# Minibinder design against a Chloroflexota transglutaminase-like protein

The binder covers a broad surface of a transglutaminase-like domain-containing protein from Chloroflexota: an exposed strand edge, the neighbouring loops, and a helix bearing both hydrophobic and acidic side chains. The 67-residue minibinder pairs its own strand with that edge and spreads its helices and N-terminal loop over the surroundings.

Target sequence: MGKLLFMLETESQRRGLIQPGQDIDAKAAFALVRDMPYQRASSRAPEAVIQEWRGTCSGKHYLLDRIFEEEGMESKVIMCTHRFTEETTANYPSELREVVARGPVPDVHTYVRLKTDAGWMTVDATWPAKTEPLGMTVNS

Starting binder: WAKPPYKGIEEEFEASSDEEDIAAILKVFTREEVELILEADGQSSLFYLFAKKKGMSLEEFLNYFFF

Predicted structure:
């Protein structure tokens, strides 16, 4: 078990999210990190994200990339450019859509590609499960 | 499994140093657009802009929508 997965396991237990002595695998680590509040930690450092129990796409995904690598998996951090448009934000609350109504909003997004037997797989833990009713994409 | 949270991806690239990442972003976005992205500092630019327009921090804004 790598250092970061052990830290995540310990902090998850401290927060009552897993049972004492419960080991977590990479899939459980994904779900725990996903459900951290979408907020910046004091830095993108993986230790800060775990200790403060919060992250945005960059904080969450740099942490997951490091966990996967420490567990002997092959992963990489991907960045992409996109724009929020009226079309892509149709499910968002109307107040957010007002910002987009004045023109597309540029954004950069960070996520992970993980190597599997079937090829490279996208891993995106950005949005906690509780944000799904607001139109956010939540993965499991 | 993982669905992409955003559609209309214009460019993808493997993350590297901050300097190389900014250089790659500048191939797609104007300096003003990059300044916004840097100001948002790892946060969604849309949520950042809305929170800033409302005079609240992004943290206050997320509490408003998510608890």
């Amino acid at each position: 078990m790598g250092k970061l997965l052990f830290m995540l396991e310990t902090e998850s237990q401290r927060r009552g999210l897993i049972q004492p002595g419960q080991d977590i695998d990479a899939k459980a680590a994904f779900a725990l990190v996903r459900d951290m509040p979408y907020q910046r930690a004091s830095s993108r450092a993986p230790e800060a994200v775990i200790q403060e129990w919060r992250g945005t796409c960059s904080g969450k995904h740099y942490l997951l990339d490091r966990i996967f690598e420490e567990e002997g998996m092959e992963s990489k951090v991907i960045m992409c450019t996109h724009r929020f448009t009226e079309e892509t934000t149709a499910n968002y609350p109307s107040e957010l859509r007002e910002v987009v109504a004045r023109g597309p909003v540029p954004d950069v997004h960070t996520y992970v590609r993980l190597k599997t037997d079937a090829g490279w797989m996208t891993v995106d833990a950005t949005w906690p499960a509780k944000t799904e009713p607001l139109g956010m994409t939540v993965n499991s | 499994w993982a669905k992409p949270p955003y559609k209309g991806i214009e460019e993808e690239f493997e993350a590297s140093s901050d300097e190389e990442d900014i250089a790659a972003i500048l191939k797609v976005f104007t300096r003003e657009e990059v300044e916004l992205i840097l100001e948002a500092d790892g946060q969604s630019s849309l949520f950042y802009l809305f929170a800033k327009k409302k005079g609240m921090s992004l943290e206050e804004f997320l509490n408003y929508f998510f608890f």

All structures and all shifts in binding described here come from computation, with no experimental check. Each variant is compared with the parent, the best design up to that point. Residues belong to the binder unless identified as the target's.

1. Asp21 to Asn with Gln43 to Val gives a better predicted binder, which becomes the parent. Position 21 stays against target Met79 but sheds its charge. Val43, in a loop, gives up a hydrogen bond to target Arg40 while still resting against it. A neutral neighbour may suit the methionine, or valine may suit the arginine's aliphatic stem, but the two effects cannot be separated.

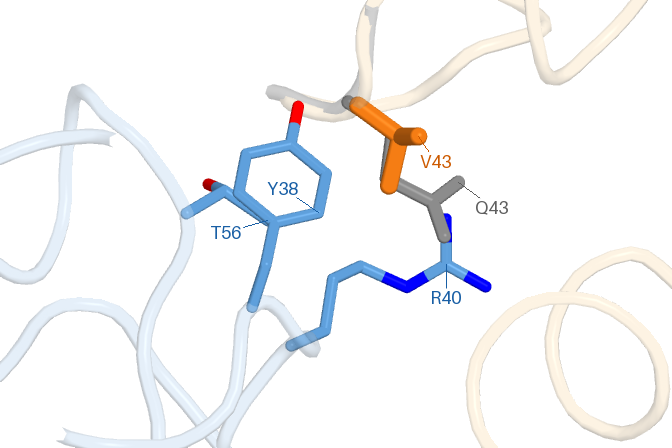
Gln43 to Val near target Tyr38, Arg40 and Thr56, with the old side chain gray, the new one orange and target residues blue. These views use one predicted model apiece and draw its polar contacts as dashes; some don't hold up in repeat predictions, and the text doesn't count them.

2. Glu10 to Ser with Glu14 to Arg leaves predicted binding about the same, and the parent stays. On the strand, Ser10 trades a salt bridge with target Arg83 for hydrogen bonds to target Thr81, perhaps an even exchange. Position 14 touches target Lys76 with either charge.

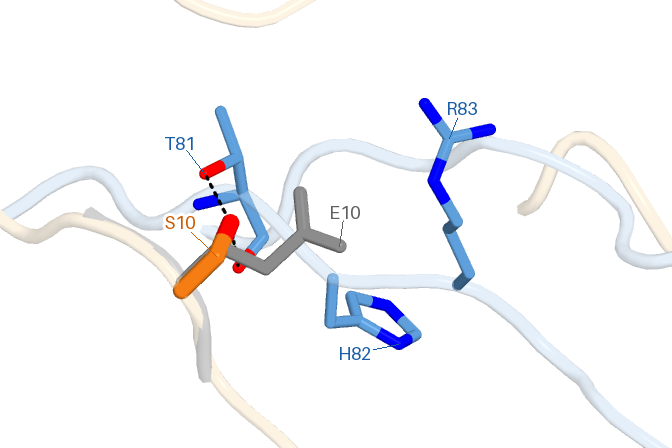
Glu10 to Ser beside target Thr81, His82 and Arg83.

3. Asp41 to Ser with Glu59 to Ile is a predicted loss and is dropped. Ser41 hydrogen-bonds to target Arg40, which the aspartate only grazes, while Ile59 loses a marginal contact with target Gln39. Elsewhere, Phe47 parts from target Tyr38. These changes do not clearly explain the result.

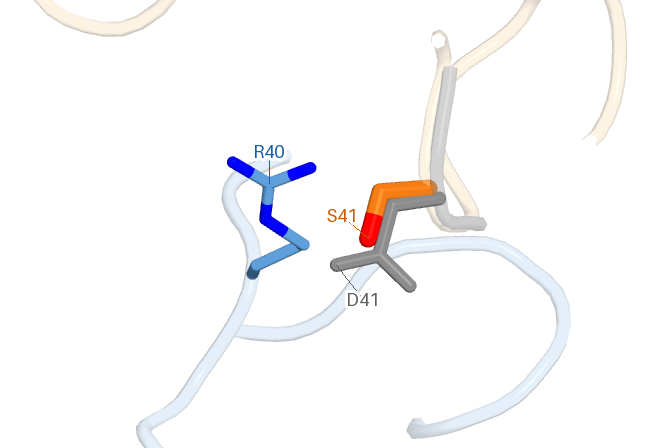
Asp41 to Ser beside target Arg40.

4. Tyr6 to Gln, Glu10 to Arg, Phe13 to Tyr and Leu58 to Phe make no clear predicted difference and are not kept. Gln6 abandons target His82, Phe84 and His109, and Arg10 loses its backbone pairing and salt bridge. Tyr13 still holds target Met79. New contacts, including Phe58 against target Gln39, may compensate.

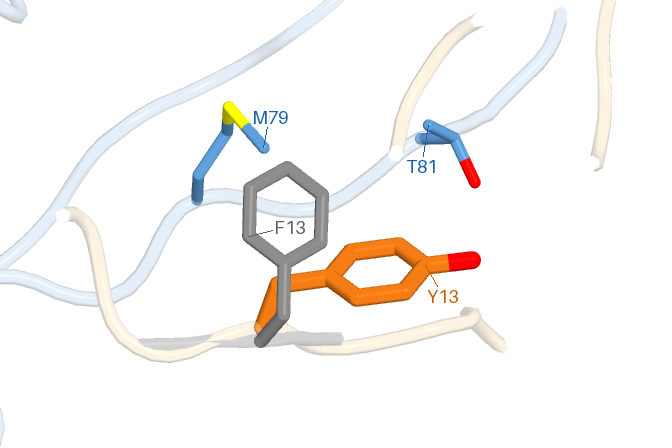
Phe13 to Tyr near target Met79 and Thr81.

5. With Phe13 to Tyr and Leu62 to Glu, predicted binding is level, so the parent stands. Tyr13 again preserves the contacts with target Met79. Glu62, in the fourth helix, leaves target Tyr38 and forms a salt bridge with target Arg40, plausibly balancing the lost hydrophobic contact.

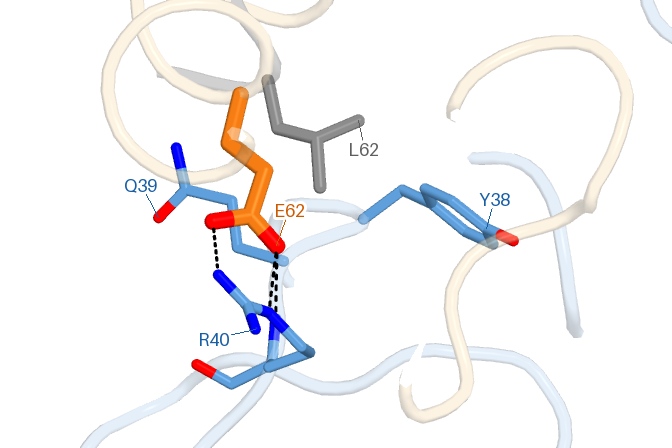
Leu62 to Glu near target Tyr38, Gln39 and Arg40.

6. Glu11 to Arg, Glu33 to Arg, Val43 to Ile and Ser45 to Asn yield a poorer predicted binder, which is set aside. Arg11 keeps its backbone bonds, and Ile43 adds contact with target Tyr38 and Thr56. However, reversing the charge at position 33 removes a salt bridge to target Arg83, and Asn45 lacks serine's side-chain hydrogen bond to target Asp107. Either loss could matter.

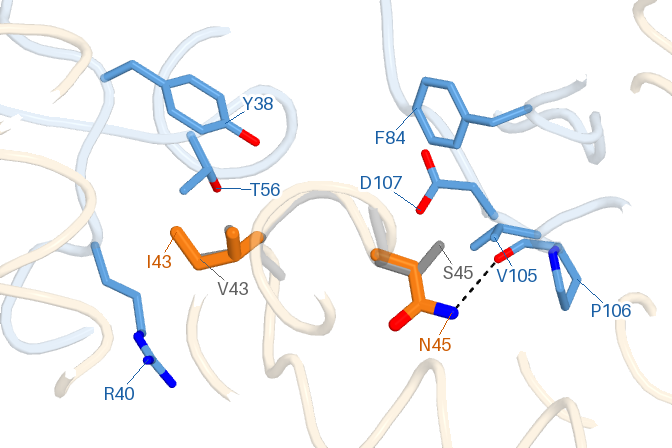
Ser45 to Asn and Val43 to Ile among target Tyr38, Arg40, Pro106 and Asp107.

7. Tyr6 to Leu with Glu12 to Pro is predicted to bind much like the parent, which remains. Leu6 retains contact with target His82 and His109. Pro12 loses a hydrogen bond to target Tyr111 and a salt bridge to target Arg113, and neighbouring Glu11 loses its backbone pairing. Proline usually disrupts strands, and the contacts leave this tolerance unexplained.

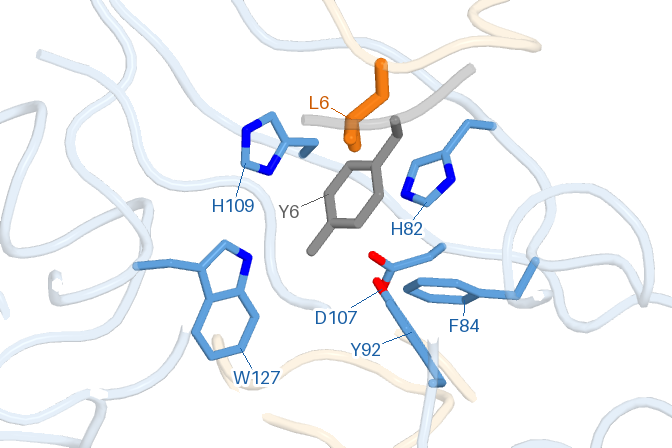
Tyr6 to Leu near target His82, Phe84 and His109.

8. Ala2 to Gly, Glu10 to Lys, Glu12 to Lys and Leu49 to Arg are neutral in prediction and are not adopted. The lysines forfeit the salt bridges to target Arg83 and Arg113, while Gly2 gains a backbone bond to target Thr122. Arg49 keeps target Val99 but loses target Val105. The strand's salt bridges appear dispensable.

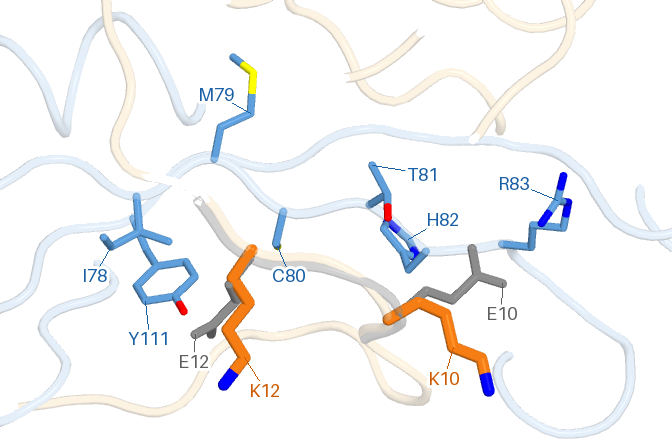
Glu12 to Lys and Glu10 to Lys along target Ile78, Thr81, Arg83 and Tyr111.

9. Trp1 to Ile, Tyr6 to Leu, Leu62 to Asn and Asn63 to Gln bring neither a predicted gain nor a loss, and the parent is retained. Ile1 keeps target Met121 but gives up most of tryptophan's patch, including target Phe30, Phe68 and Leu114. Positions 62 and 63 loosen from target Gln39. The tryptophan may contribute less than its footprint suggests.

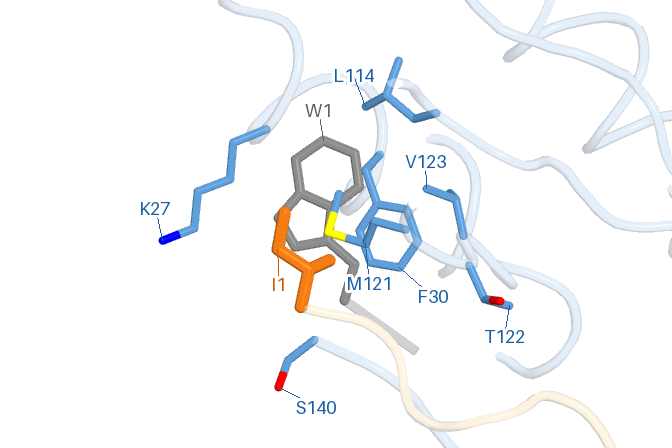
Trp1 to Ile near target Phe30, Leu114, Met121 and Ser140.

10. Lys7 to Gly with Phe50 to Arg is a predicted gain, and both are carried forward. Position 7 is marginal to the interface before and after. Arg50, in the third helix, preserves the ring's contacts with target Glu95, Leu96 and Val99 and adds salt bridges to target Glu95 and Glu98. Lys54 also pairs with target Glu95. Arginine's long stem and charged tip probably suit this hydrophobic, acid-rimmed patch, though the substitution is not tested alone.

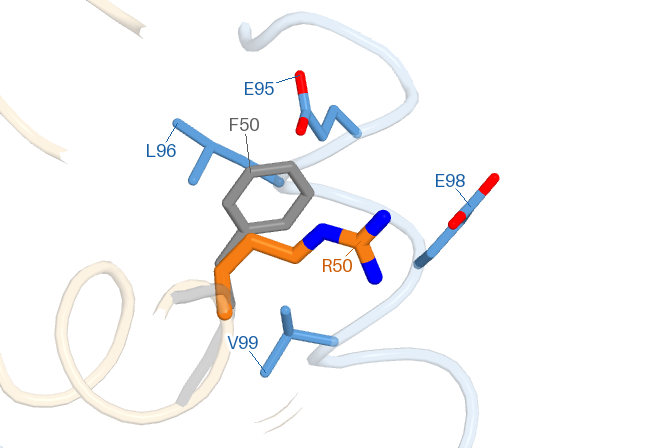
Phe50 to Arg against target Glu95, Leu96, Glu98 and Val99.

11. The variant with Glu33 to Lys, Ser45 to Lys, Phe47 to Asn and Tyr64 to Gly is predicted to bind far worse and is discarded. The binder shifts on the target. Asn47 loses the hydrophobic contacts with target Leu96, Trp127 and Met136, Lys33 loses the bridge to target Arg83, and Gly64 leaves target Glu95. Lys45 replaces serine's hydrogen bonds with a salt bridge to target Asp107, apparently too little compensation.

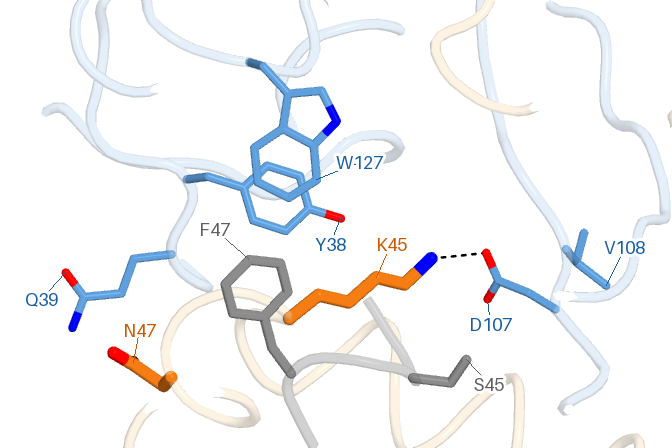
Ser45 to Lys and Phe47 to Asn near target Tyr38, Asp107 and Trp127, with the old binder laid onto the new pose.

12. Trp1 to Leu with Asp41 to Tyr produces a large predicted loss, so the parent stays. In the parent, Trp1 covers a largely hydrophobic patch and Asp41 bridges to target Arg40. The variant cannot be placed reliably, so its contacts are unknown. The earlier tolerance of Ile1 casts some suspicion on the bulky Tyr41, without settling the cause.

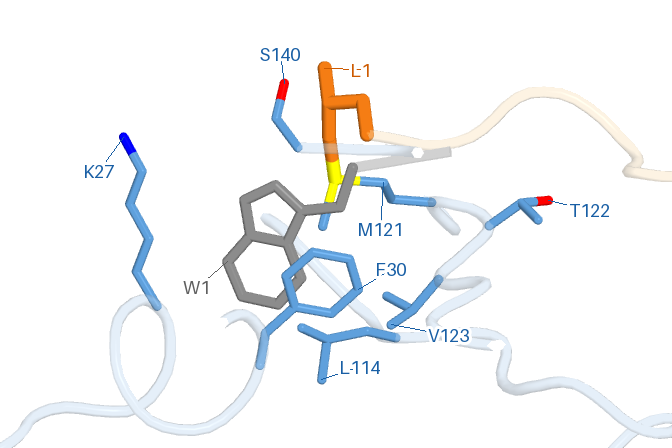
Trp1 to Leu with target Lys27, Phe30, Leu114 and Met121.

13. Glu10 to Ile, Val43 to Gln, Ser45 to Asn and Phe65 to Leu make a poorer predicted binder and are dropped. Ile10 keeps the strand pairing, but Gln43 leaves target Tyr38, and Leu65 no longer reaches target Leu96 or Leu134. Asn45 again lacks the side-chain bond to target Asp107, while Leu49 parts from target Val99 and Val105. A larger residue at position 45 may unsettle the third helix.

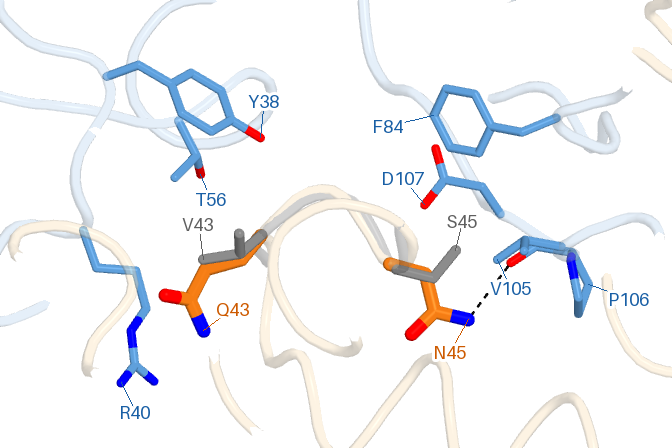
Ser45 to Asn and Val43 to Gln among target Tyr38, Arg40, Val105 and Asp107.

14. Ala2 to Phe with Val43 to Ile is predicted to bind worse, leaving the parent in place. Phe2 keeps target Thr122 but loses target Val123 and Asp124. Ile43 adds target Thr56, while Phe66 loses target Tyr38. The extra bulk may fit poorly, but the contacts single out neither substitution.

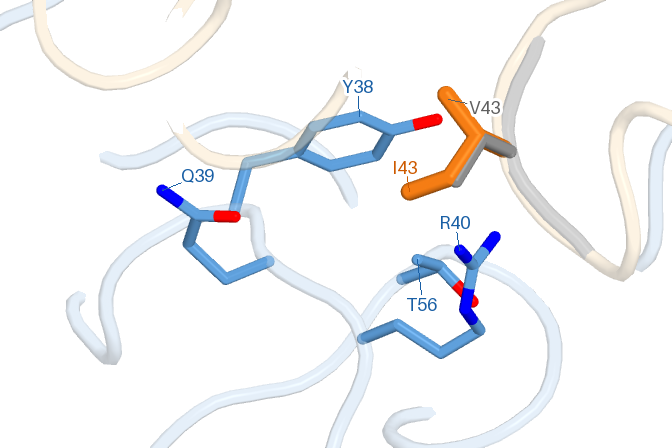
Val43 to Ile near target Tyr38, Gln39, Arg40 and Thr56.

15. Ala2 to Phe, Pro4 to Leu, Pro5 to Ala and Glu10 to Leu give a predicted gain and form the new parent. Phe2 makes only glancing contact. Where the prolines scarcely engage, Leu4 lies against target Tyr111 and Thr122, and the Ala5 backbone hydrogen-bonds to target Asp124 and Thr137. Leu10 loses the salt bridge but lies along target Thr81, His82 and Arg83. Removing proline frees a backbone amide and relaxes the chain, which may let this loop settle, although no substitution is isolated.

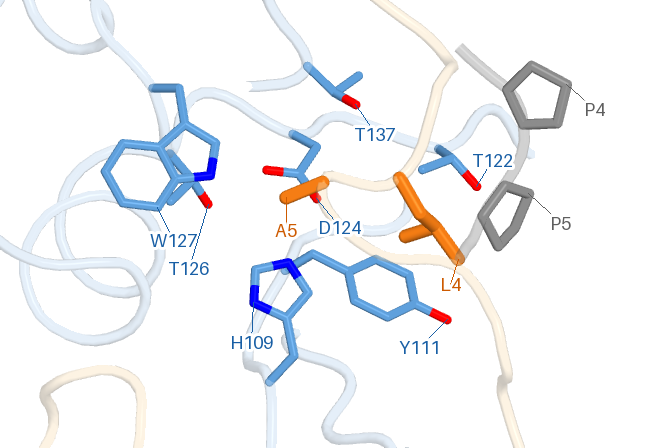
Pro5 to Ala and Pro4 to Leu near target Tyr111, Thr122, Asp124 and Thr137, with the old binder laid onto the new pose.

16. Ile9 to Leu, Phe13 to Leu, Phe47 to Lys and Phe61 to Leu give a far poorer predicted binder, which is not kept. The binder moves, Leu9 loses target Cys80, and Leu61 loses already faint contacts, while Leu13 still holds target Met79. Lys47 leaves target Leu96, Trp127 and Met136. As in variant 11, a polar residue at this hydrophobic site is a likely cause.

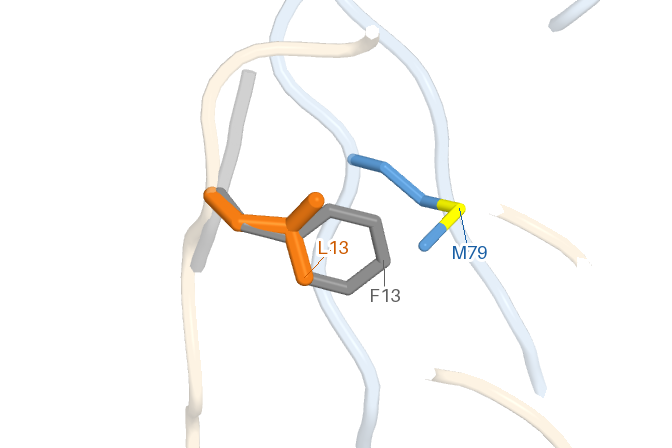
Phe13 to Leu beside target Met79.

The best design is variant 15, a far better predicted binder than the start, with a confidently modelled interface. It carries Ala2 to Phe, Pro4 to Leu, Pro5 to Ala, Lys7 to Gly, Glu10 to Leu, Asp21 to Asn, Gln43 to Val and Phe50 to Arg.

Final binder: WFKLAYGGILEEFEASSDEENIAAILKVFTREEVELILEADGVSSLFYLRAKKKGMSLEEFLNYFFF

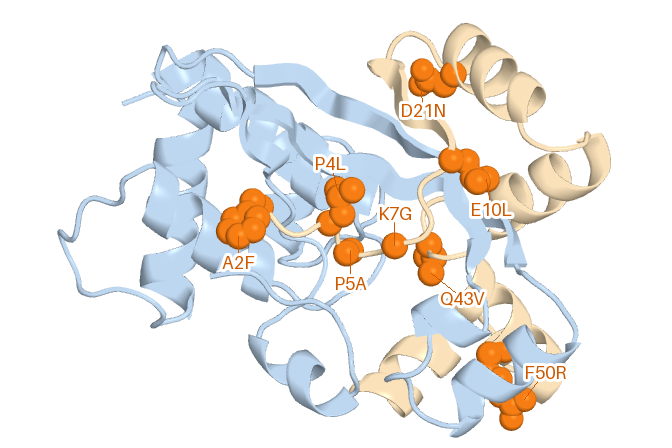
The final complex, with the target pale blue, the binder pale orange and side chains that differ from the start as orange spheres.

Because every variant combines substitutions, preferences at single positions are inferences. The predictions favor an interface centred on the third helix: aromatic Phe47 against target Leu96, Trp127 and Met136, hydrophobic Leu46 beside it, and small Ser45 hydrogen-bonded to target Pro106 and Asp107. They also favor a long, positive side chain at position 50 facing target Glu95 and Glu98, acids at positions 33 and 41 facing target Arg83 and Arg40 respectively, and compact valine at position 43.

Along the target strand from Val77 to Thr81, backbone pairing seems to matter more than charge, and binder position 10 accepts varied side chains. In the N-terminal loop, the predictions favor leucine and alanine over prolines at positions 4 and 5. The changes to avoid are those that recur in predicted losses: a polar residue at 47, a larger one at 45, a positive charge at 33, and replacement of Asp41 or Val43.